Antibody Fv variants against a cyanobacterial DUF4926 protein

The target was a DUF4926 domain-containing protein from Cyanophyceae, possibly a single domain of the full protein. The binding site lay mostly on its strands, with a few loop residues, and mixed hydrophobic and aromatic side chains with charged ones.

Target sequence: MNDIKLHDIVALTENMKIPQFMTYKEIILPRGQVGTVVENYEQGKAFEVEFANKNGQTYALISLELEKLMLLHTD

Starting Fv, VH and VL: VH: QVQLVQSGAEVKKPGASVKVSCKGSGYTFTDFLMHWVRQAPGQRLEWIGEIDPGDGETKYNQKFKGRVTLTVDISASTAYMELSSLRSEDTAVYYCARPTGQSPLGIWGQGTLVTVSS VL: DVVMTQSPLSLPVTPGEPASISCRSSQSLKREGLYQSLNWYLQKPGQSPQLLIYGAFKRASGVPDRFSGSGSGTDFTLKISRVEAEDVGVYYCMQDLESPFTFGQGTKVEIK

A model of the two together, with the target as the first chain:
């Protein structure tokens, strides 16, 4: 049973080399980088996660396995 | 609209070189990698390499390293692939391709037929 | 290099019937938690390849919902629920996990 759902705020559990949104250049997202879940897959085993800069511009939009994500409680 | 328009067909003799161009329009040329892929008659598609137009960095398929050179002309929004020491087995359609947010090879040029014959 | 193997290599179809194409990779297409570095392309006669499916199962923009992808790890499938005449051409799987990007042999779909 997983606790992560659509629209949750999550953090990466480790450094990840990922393709940058639209450009597809490789970039490194650090452990702890915060993103938003925008889709779920395989009944919560994988998620589409959006990473945006402070201007709201998406710089990564990637599908990640549950094990690479930590749920953040942000109230 | 995003378009990749390639130069016309080429006929070359063995030992010569060919330079294929790919002009990008409808987007910021330096924001996206440019990839090159070829398809010989009856063969599968082969990735040749990529270039980052922003800094000129390249990555080549080892199969072609030493014979292929990828370059860009930023002011013309144009990428080039030059293949040297041509052989008959280099006869193929050569494509440029650009990423989308969906795939590294999301948008393709129309292809350029290069025929190598004696 | 990652070897991509498709089957069948030739697939004669009757319009209105389903079609299924298999792609197998020589190694897992997951990378450090990234989900599925597998793409499907259609190359219609006389045209450039066009993206159908990315991330193993996600339809590219404008692709009809009769196309679907599935699978994970090393085994992947493209399905066409009801083949139409405009679906003829050669289908390729491609991995983008690591350079060089590599393609399957192609599956030629044609009306029988």
């Amino acid at each position: 049973m997983n606790d992560i759902k659509l629209h949750d705020i999550v953090a990466l559990t480790e450094n990840m080399k990922i393709p940058q949104f639209m450009t597809y250049k490789e970039i490194i997202l650090p452990r702890g980088q915060v993103g938003t879940v925008v889709e779920n897959y395989e009944q919560g085993k994988a998620f589409e996660v959006e990473f945006a800069n402070k201007n709201g511009q998406t710089y990564a939009l990637i599908s990640l396995e549950l094990e690479k994500l930590m749920l953040l409680h942000t109230d | 609209q995003v378009q990749l328009v390639q130069s016309g067909a080429e006929v070359k003799k063995p030992g010569a070189s060919v330079k294929v161009s790919c002009k990008g329009s409808g987007y910021t040329f330096t924001d996206f990698l440019m990839h090159w892929v070829r398809q010989a008659p009856g063969q599968r598609l082969e990735w040749i390499g990529e270039i980052d137009p922003g800094d000129g960095e390249t990555k080549y398929n080892q199969k072609f390293k030493g014979r292929v050179t990828l370059t860009v002309d930023i002011s013309a929004s144009t990428a080039y692939m030059e293949l040297s020491s041509l052989r008959s087995e280099d006869t193929a359609v050569y494509y440029c391709a650009r990423p989308t947010g969906q795939s590294p090879l999301g948008i393709w040029g129309q292809g350029t037929l290069v025929t190598v014959s004696s | 290099d990652v070897v991509m193997t498709q089957s069948p290599l030739s697939l004669p179809v009757t319009p209105g019937e389903p079609a299924s194409i298999s792609c197998r990779s020589s190694q897992s297409l997951k990378r450090e938690g990234l989900y599925q570095s597998l793409n499907w392309y259609l190359q219609k006669p006389g045209q450039s390849p066009q993206l159908l499916i990315y991330g193993a199962f996600k339809r590219a923009s404008g692709v009809p919902d009769r196309f679907s992808g599935s699978g994970s790890g090393t085994d992947f499938t493209l399905k066409i629920s009801r083949v139409e005449a405009e679906d003829v051409g050669v289908y390729y799987c491609m991995q983008d996990l690591e350079s060089p990007f590599t393609f399957g042999q192609g599956t030629k779909v044609e009306i029988k």

All structures and outcomes here are model predictions, and experiments might show different effects on binding. Residues are numbered sequentially along each chain, not by an antibody scheme. H: and L: mark the binder's heavy and light chains, and residues without a prefix belong to the target.

In the starting design, H:Phe32 rested on Met22 and Thr23, H:Leu33 on Tyr24 and Lys25, H:Pro99 on Thr23 and Tyr24, and H:Pro104 on Tyr24. H:Asp52 formed a salt bridge with Lys25. In the light chain, L:Lys30 paired with Glu65, while L:Gly33 and L:Tyr35 made main-chain hydrogen bonds with Glu65 and Ser63, respectively. L:Phe57 and L:Lys58 lay against Tyr41, and the lysine also engaged Glu48 and Ser63.

Variant 1, H:L33F + H:P99N + H:G101K + L:R31Y, underperformed the starting design in silico. It replaced H:Leu33 and H:Pro99, which covered Thr23 to Lys25, along with a glycine that grazed the target and an arginine with no stable partner. No reliable pose emerged, so contacts could not explain the decline.

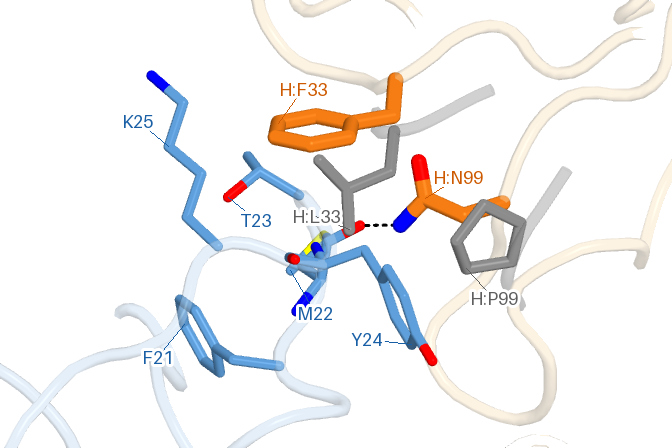
H:L33F + H:P99N near Thr23, Tyr24 and Lys25, with old side chains in gray, new ones in orange and target residues in blue. Dashes in these pictures mark polar contacts in a single prediction; the description keeps to bonds found in a majority of the models.

Variant 2 carried H:P99S + H:G101D + H:S103L + L:L34A, and its predicted affinity was lower than the start's. Of the replaced residues, only H:Pro99 had made substantial contact. The new binding mode was uncertain, and the starting design remained the current lead.

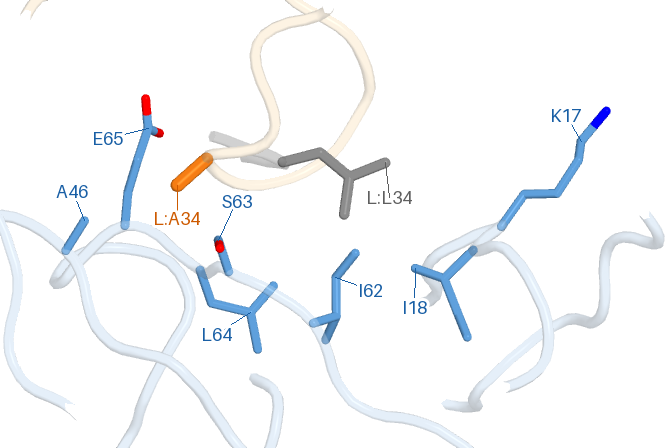
L:L34A with Lys17, Ile18 and the strand from Ile62 to Glu65.

Variant 3, H:P99N + L:E32D, performed about the same in silico as the current lead. H:Asn99 kept the contact with Tyr24 and traded Thr23 packing for a hydrogen bond to the Met22 backbone. Where L:Glu32 had only brushed Met16 and Lys68, the shorter aspartate settled against Met16 and bonded to the Lys17 backbone. L:Leu34 also engaged Ser63 and Leu64. However, H:Leu33 lost Lys25 and L:Tyr35 lost Glu42, perhaps cancelling the gains, and the variant was not kept.

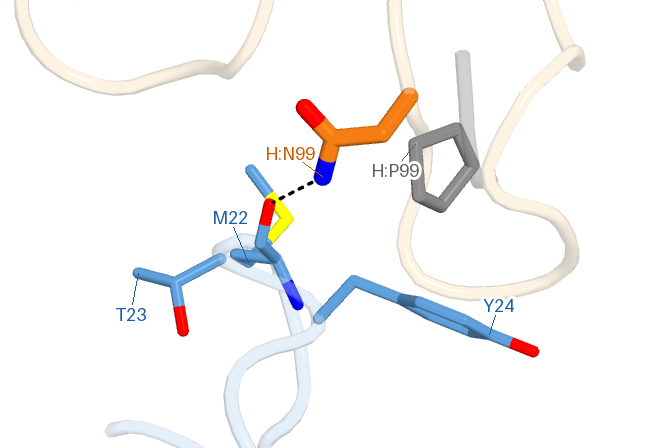
H:P99N beside Met22, Thr23 and Tyr24.

Variant 4, H:F32M + L:R31Y + L:E32D + L:Y35Q, was a far better predicted binder than the current lead. In CDR-L1, the unengaged L:Arg31 became a tyrosine lying on Ile18 and Pro19, a nonpolar surface well suited to an aromatic ring. L:Asp32 replaced the glutamate's glancing contacts with packing on Met16 and Lys17 and hydrogen bonds to the Lys17 backbone. L:Tyr35 had touched Glu42, Ala46 and Ser63, whereas the glutamine lay against Pro19 and Ile62 and bonded to the Ser63 backbone.

In the heavy chain, H:Met32 kept Met22 but gave up Thr23, and the backbones of H:Thr100, H:Gly101 and H:Ser103 gained hydrogen bonds to Tyr24. H:Leu33 and H:Asp52 lost their hold on Lys25. A closer fit along Met16 to Pro19 and around Tyr24 plausibly outweighed that loss, though no single mutation could be credited. This variant became the current lead, with all four mutations carried forward.

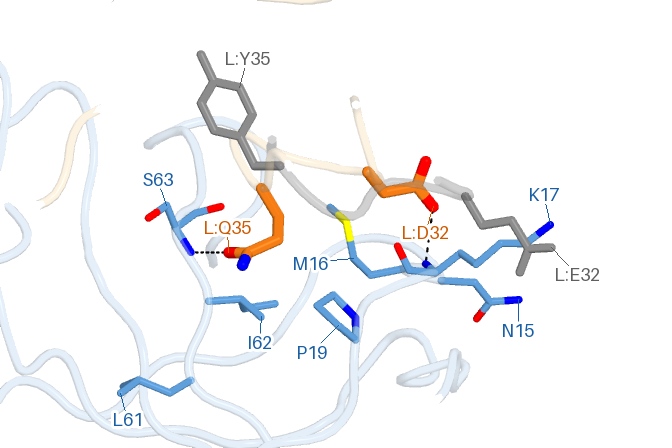
L:Y35Q + L:E32D with Met16, Lys17, Pro19, Ile62 and Ser63, the old binder superposed on the new pose.

Variant 5 introduced L:Q35N + L:F57S + L:K58R + L:D96Y and was expected to be a much weaker binder than the current lead. It shortened the glutamine spanning Pro19 and Ile62, changed both CDR-L2 residues on Tyr41, and added bulk near Tyr24. Lost packing may have mattered, but there was no dependable structure to confirm it.

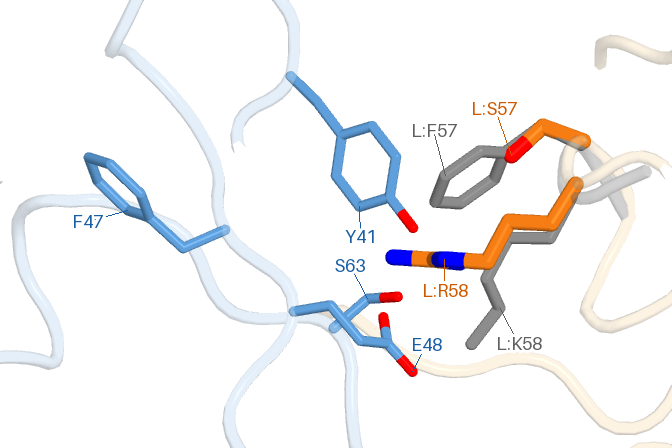
L:K58R + L:F57S near Tyr41, Glu48 and Ser63, overlaid on the earlier design's pose.

With H:M32F + H:T100E + L:Q35Y + L:L97Y, variant 6 had far lower predicted affinity. The restored H:Phe32 still met Met22, but the restored L:Tyr35 only leaned on Ser63, without the glutamine's hydrogen bond or its contacts with Pro19 and Ile62. L:Asp32 also lost its bonds to Lys17. Neither H:Glu100 nor H:Gly101 bonded to Tyr24, and L:Tyr97, like the leucine before it, found no stable partner. A new contact between H:Gln102 and Leu61 apparently could not offset the loosening of both loops.

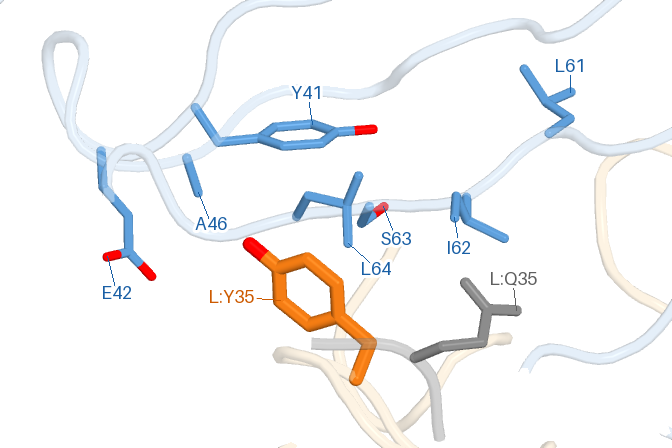
L:Q35Y with Tyr41, Glu42, Ile62 and Ser63.

Variant 7, H:P99N + H:G101R, left predicted affinity essentially unchanged. The arginine gave up the glycine's backbone bond to Tyr24, stretched across Phe21 and Leu61, and formed a salt bridge with target Glu50, using both its aliphatic stem and its charged tip. H:Asn99 sat more firmly on Met22 than the proline had, L:Tyr31 reached Lys17, and L:Phe101 reached Tyr24. Meanwhile, H:Met32 left Met22, and H:Thr100 and H:Ser103 lost their bonds to Tyr24. The exchange appeared even, and the current lead stayed.

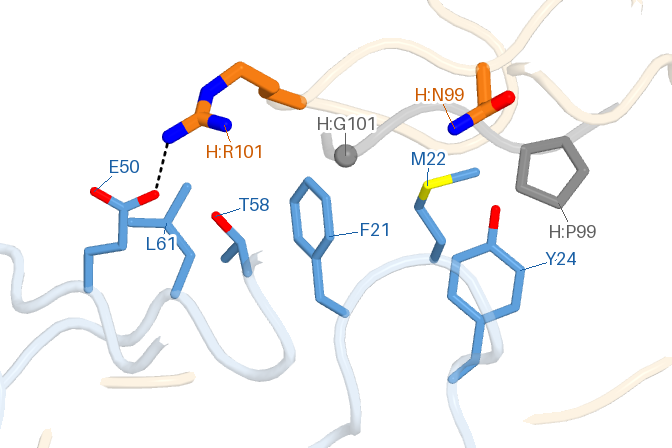
H:G101R + H:P99N among target residues Phe21, Met22, Tyr24, Glu50 and Leu61.

Variant 8 combined H:P99N + H:G101Y + L:Q35N + L:K58R and underperformed by a wide margin in silico. The replaced glycine had bonded to Tyr24, and the glutamine and lysine to Ser63. The complex could not be placed with confidence, leaving the cause unresolved.

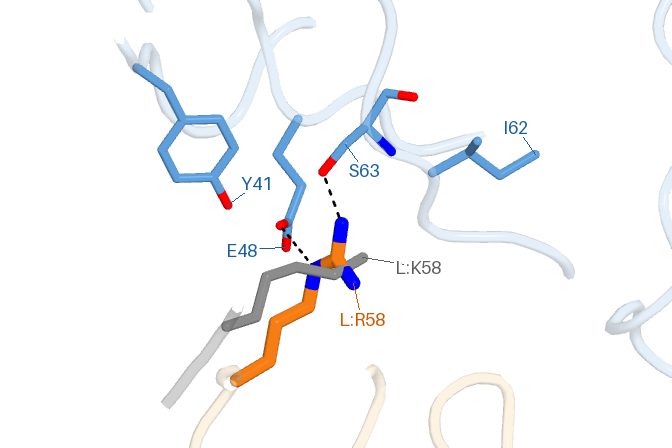
L:K58R beside Tyr41, Glu48, Ile62 and Ser63.

In variant 9, H:G101K + L:G33Y + L:K58V + L:D96E was expected to reduce affinity sharply. Valine cannot reproduce the salt bridge from L:Lys58 to Glu48 or its hydrogen bond to Ser63. A tyrosine might also crowd the spot where L:Gly33 skimmed Met16 and Ser63 to Glu65. Without a trustworthy pose, both explanations remained conjecture.

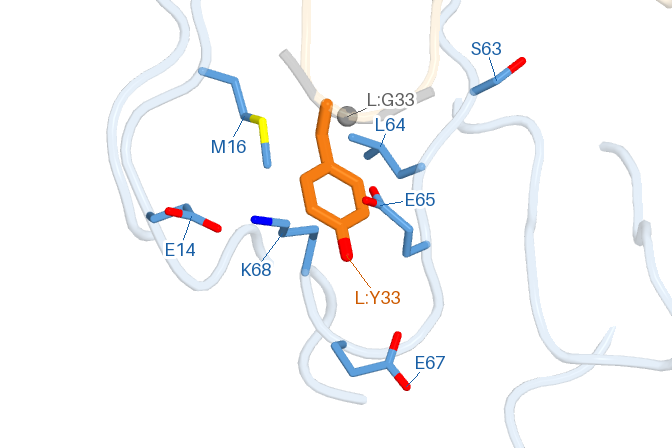
L:G33Y near Met16, Leu64 and Glu65, overlaid on the earlier design's pose.

Variant 10, H:P99G + L:Y31N + L:G33L + L:F57H, was a much poorer predicted binder. It removed the ring covering Ile18 and Pro19, put a more polar ring next to Tyr41, and exchanged a proline and a glycine that may have shaped their loops. Its geometry was too uncertain to separate these effects.

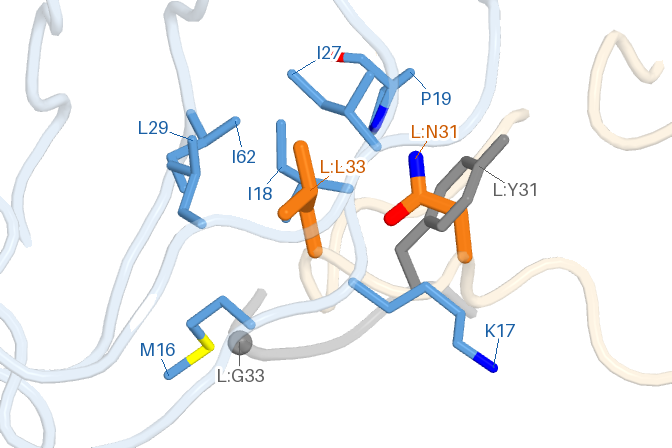
L:G33L + L:Y31N along Met16 to Pro19, overlaid on the earlier design's pose.

Variant 11 carried H:M32F + H:P99D + L:G33T + L:Q35W, and predicted affinity was far lower. The heavy-chain mutations fell near Met22. In CDR-L1, tryptophan may have been too bulky for the glutamine's place by Pro19 and Ile62, although no reliable contacts were available to test that idea.

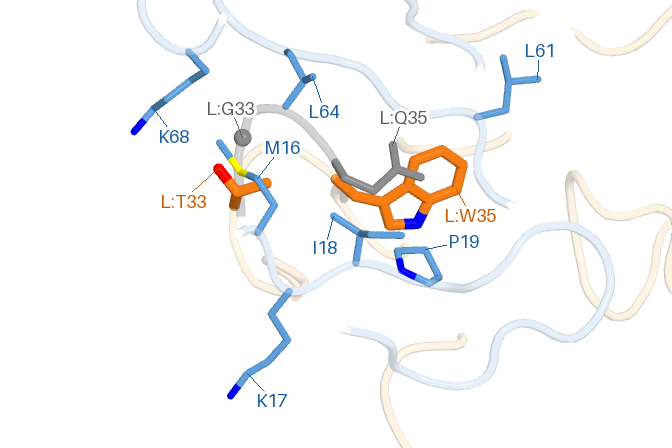
L:Q35W + L:G33T near Met16, Pro19, Leu61 and Leu64, overlaid on the earlier design's pose.

Variant 12, H:T100D + L:K58R, strongly underperformed the current lead in silico. Aspartate added a charge where the CDR-H3 backbone had bonded to Tyr24. Arginine kept the lysine's charge, but its broader tip may have fitted poorly among Tyr41, Glu48 and Ser63. The pose was unresolved, and either mutation or both could have been responsible.

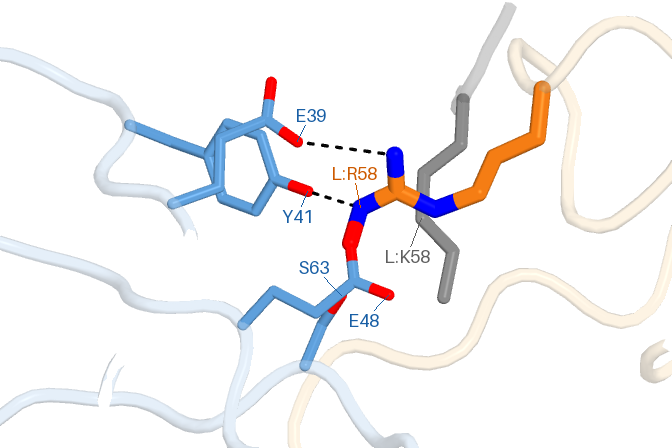
L:K58R with Glu39, Tyr41, Glu48 and Ser63.

Variant 13, H:P99N + L:D96H, was expected to be a weaker binder. Both positions had made only marginal contact and now engaged the target, H:Asn99 bonding to the Met22 backbone and L:His96 resting on Tyr24. H:Leu33 also gained Thr23. Yet H:Thr100 and H:Gly101 lost their backbone bonds to Tyr24, which may have been worth more than the added contacts.

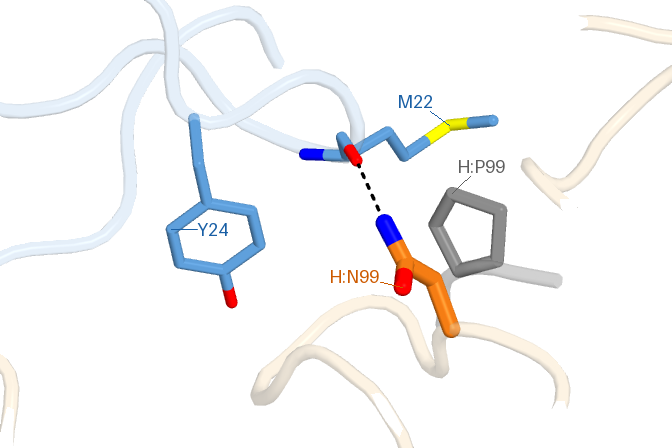
H:P99N beside Met22 and Tyr24.

For variant 14, H:T100F + L:L34K, predicted affinity was much lower. H:Thr100 had bonded to Tyr24, while L:Leu34 had paired with the Ser63 backbone and lain along Ser63 to Glu65. A large ring at the former or a charge at the latter could have disturbed these loops, but no convincing arrangement was obtained.

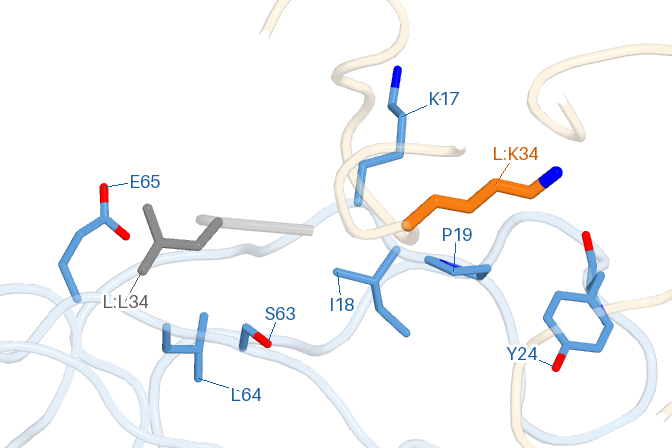
L:L34K near Ile18, Ser63, Leu64 and Glu65, overlaid on the earlier design's pose.

Variant 15, H:L33F + L:D96H, outperformed the current lead in silico. H:Leu33 had merely grazed Thr23, whereas phenylalanine lay against Lys25, whose long aliphatic stem suits an aromatic face. L:His96 turned the aspartate's slight contact with Tyr24 into packing. H:Glu50 gained a salt bridge to Lys25, although the like charge of H:Lys59 also came close. Each mutation had appeared in a poorer predicted binder (variants 1 and 13), so the accompanying changes probably mattered. Here, unlike in variant 13, the histidine arrived with the CDR-H3 bonds to Tyr24 intact. Both mutations were kept, making this the current lead.

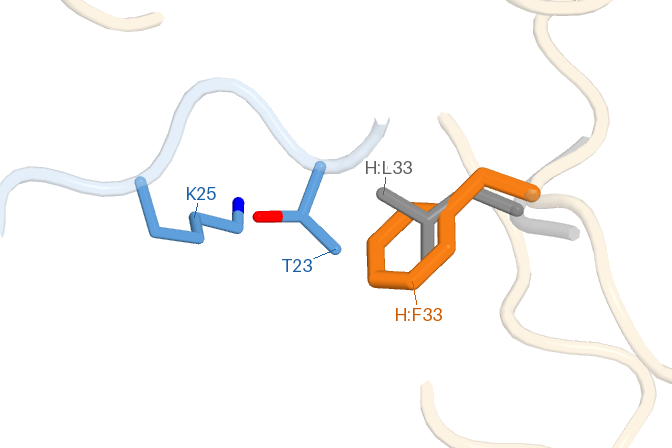
H:L33F beside Thr23 and Lys25.

Variant 16, H:R98I + H:G101V + L:Y31D + L:K58N, was a far poorer predicted binder than the current lead. It removed the tyrosine that by then covered Lys17, Ile18, Pro19 and Glu26, as well as the lysine paired with Glu48. It also put branched side chains into CDR-H3 near Met22 and Tyr24. Any of these might have hurt, but the modelled complex was too uncertain to say which.

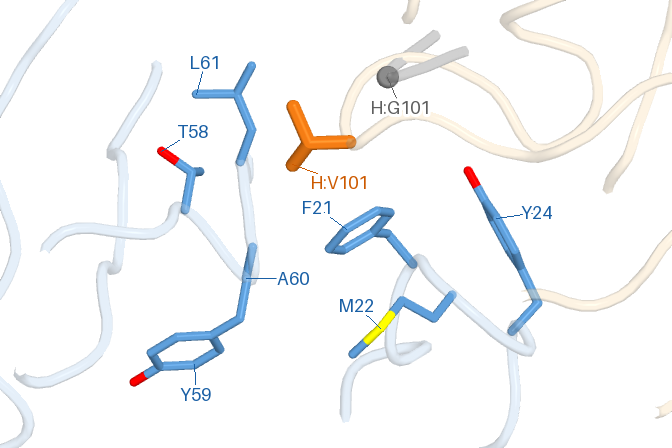
H:G101V with Phe21, Met22, Tyr24 and Leu61.

The best design overall was variant 15, carrying H:F32M + H:L33F + L:R31Y + L:E32D + L:Y35Q + L:D96H. It was expected to be a much stronger binder than the start, with moderate confidence in its predicted interface.

Final Fv: VH: QVQLVQSGAEVKKPGASVKVSCKGSGYTFTDMFMHWVRQAPGQRLEWIGEIDPGDGETKYNQKFKGRVTLTVDISASTAYMELSSLRSEDTAVYYCARPTGQSPLGIWGQGTLVTVSS VL: DVVMTQSPLSLPVTPGEPASISCRSSQSLKYDGLQQSLNWYLQKPGQSPQLLIYGAFKRASGVPDRFSGSGSGTDFTLKISRVEAEDVGVYYCMQHLESPFTFGQGTKVEIK

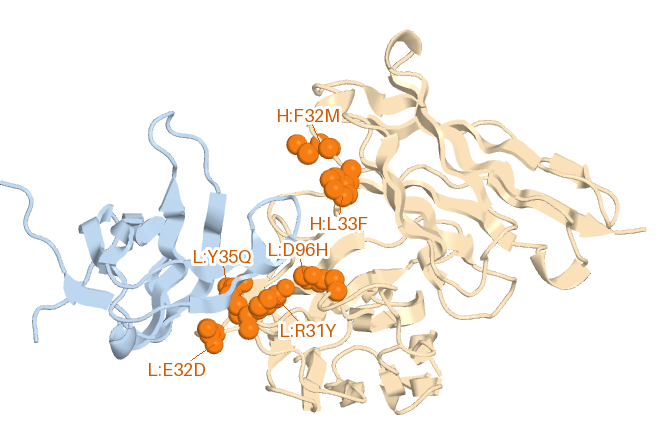
The final complex, with the target in pale blue, the binder in pale orange and side chains that differ from the start as orange spheres.

The predictions favored a CDR-L1 that joined the Met16 to Pro19 and Ile62 to Glu65 strands. That meant an aromatic L:Tyr31 over Ile18 and Pro19, a short polar L:Asp32 at the Lys17 backbone, a nonpolar L:Leu34 along Leu64, and a slender, hydrogen-bonding L:Gln35 at Ser63. They also favored surrounding Tyr24 with the backbone of H:Thr100 to H:Ser103 and the rings of H:Pro104 and L:His96. Nonpolar H:Met32 covered Met22, while aromatic H:Phe33 and acidic H:Glu50 matched Lys25. L:Phe57 and L:Lys58 supplied packing for Tyr41 and a positive charge for Glu48.

The predictions disfavored every variant that replaced L:Lys58, even with arginine, enlarged L:Gly33, or changed L:Leu34, L:Phe57, H:Thr100 or, once installed, L:Tyr31 or L:Gln35. None of these changes was tried alone, so each warning is tentative. New side-chain contacts gave no predicted gain when they came at the expense of the CDR-H3 backbone bonds to Tyr24.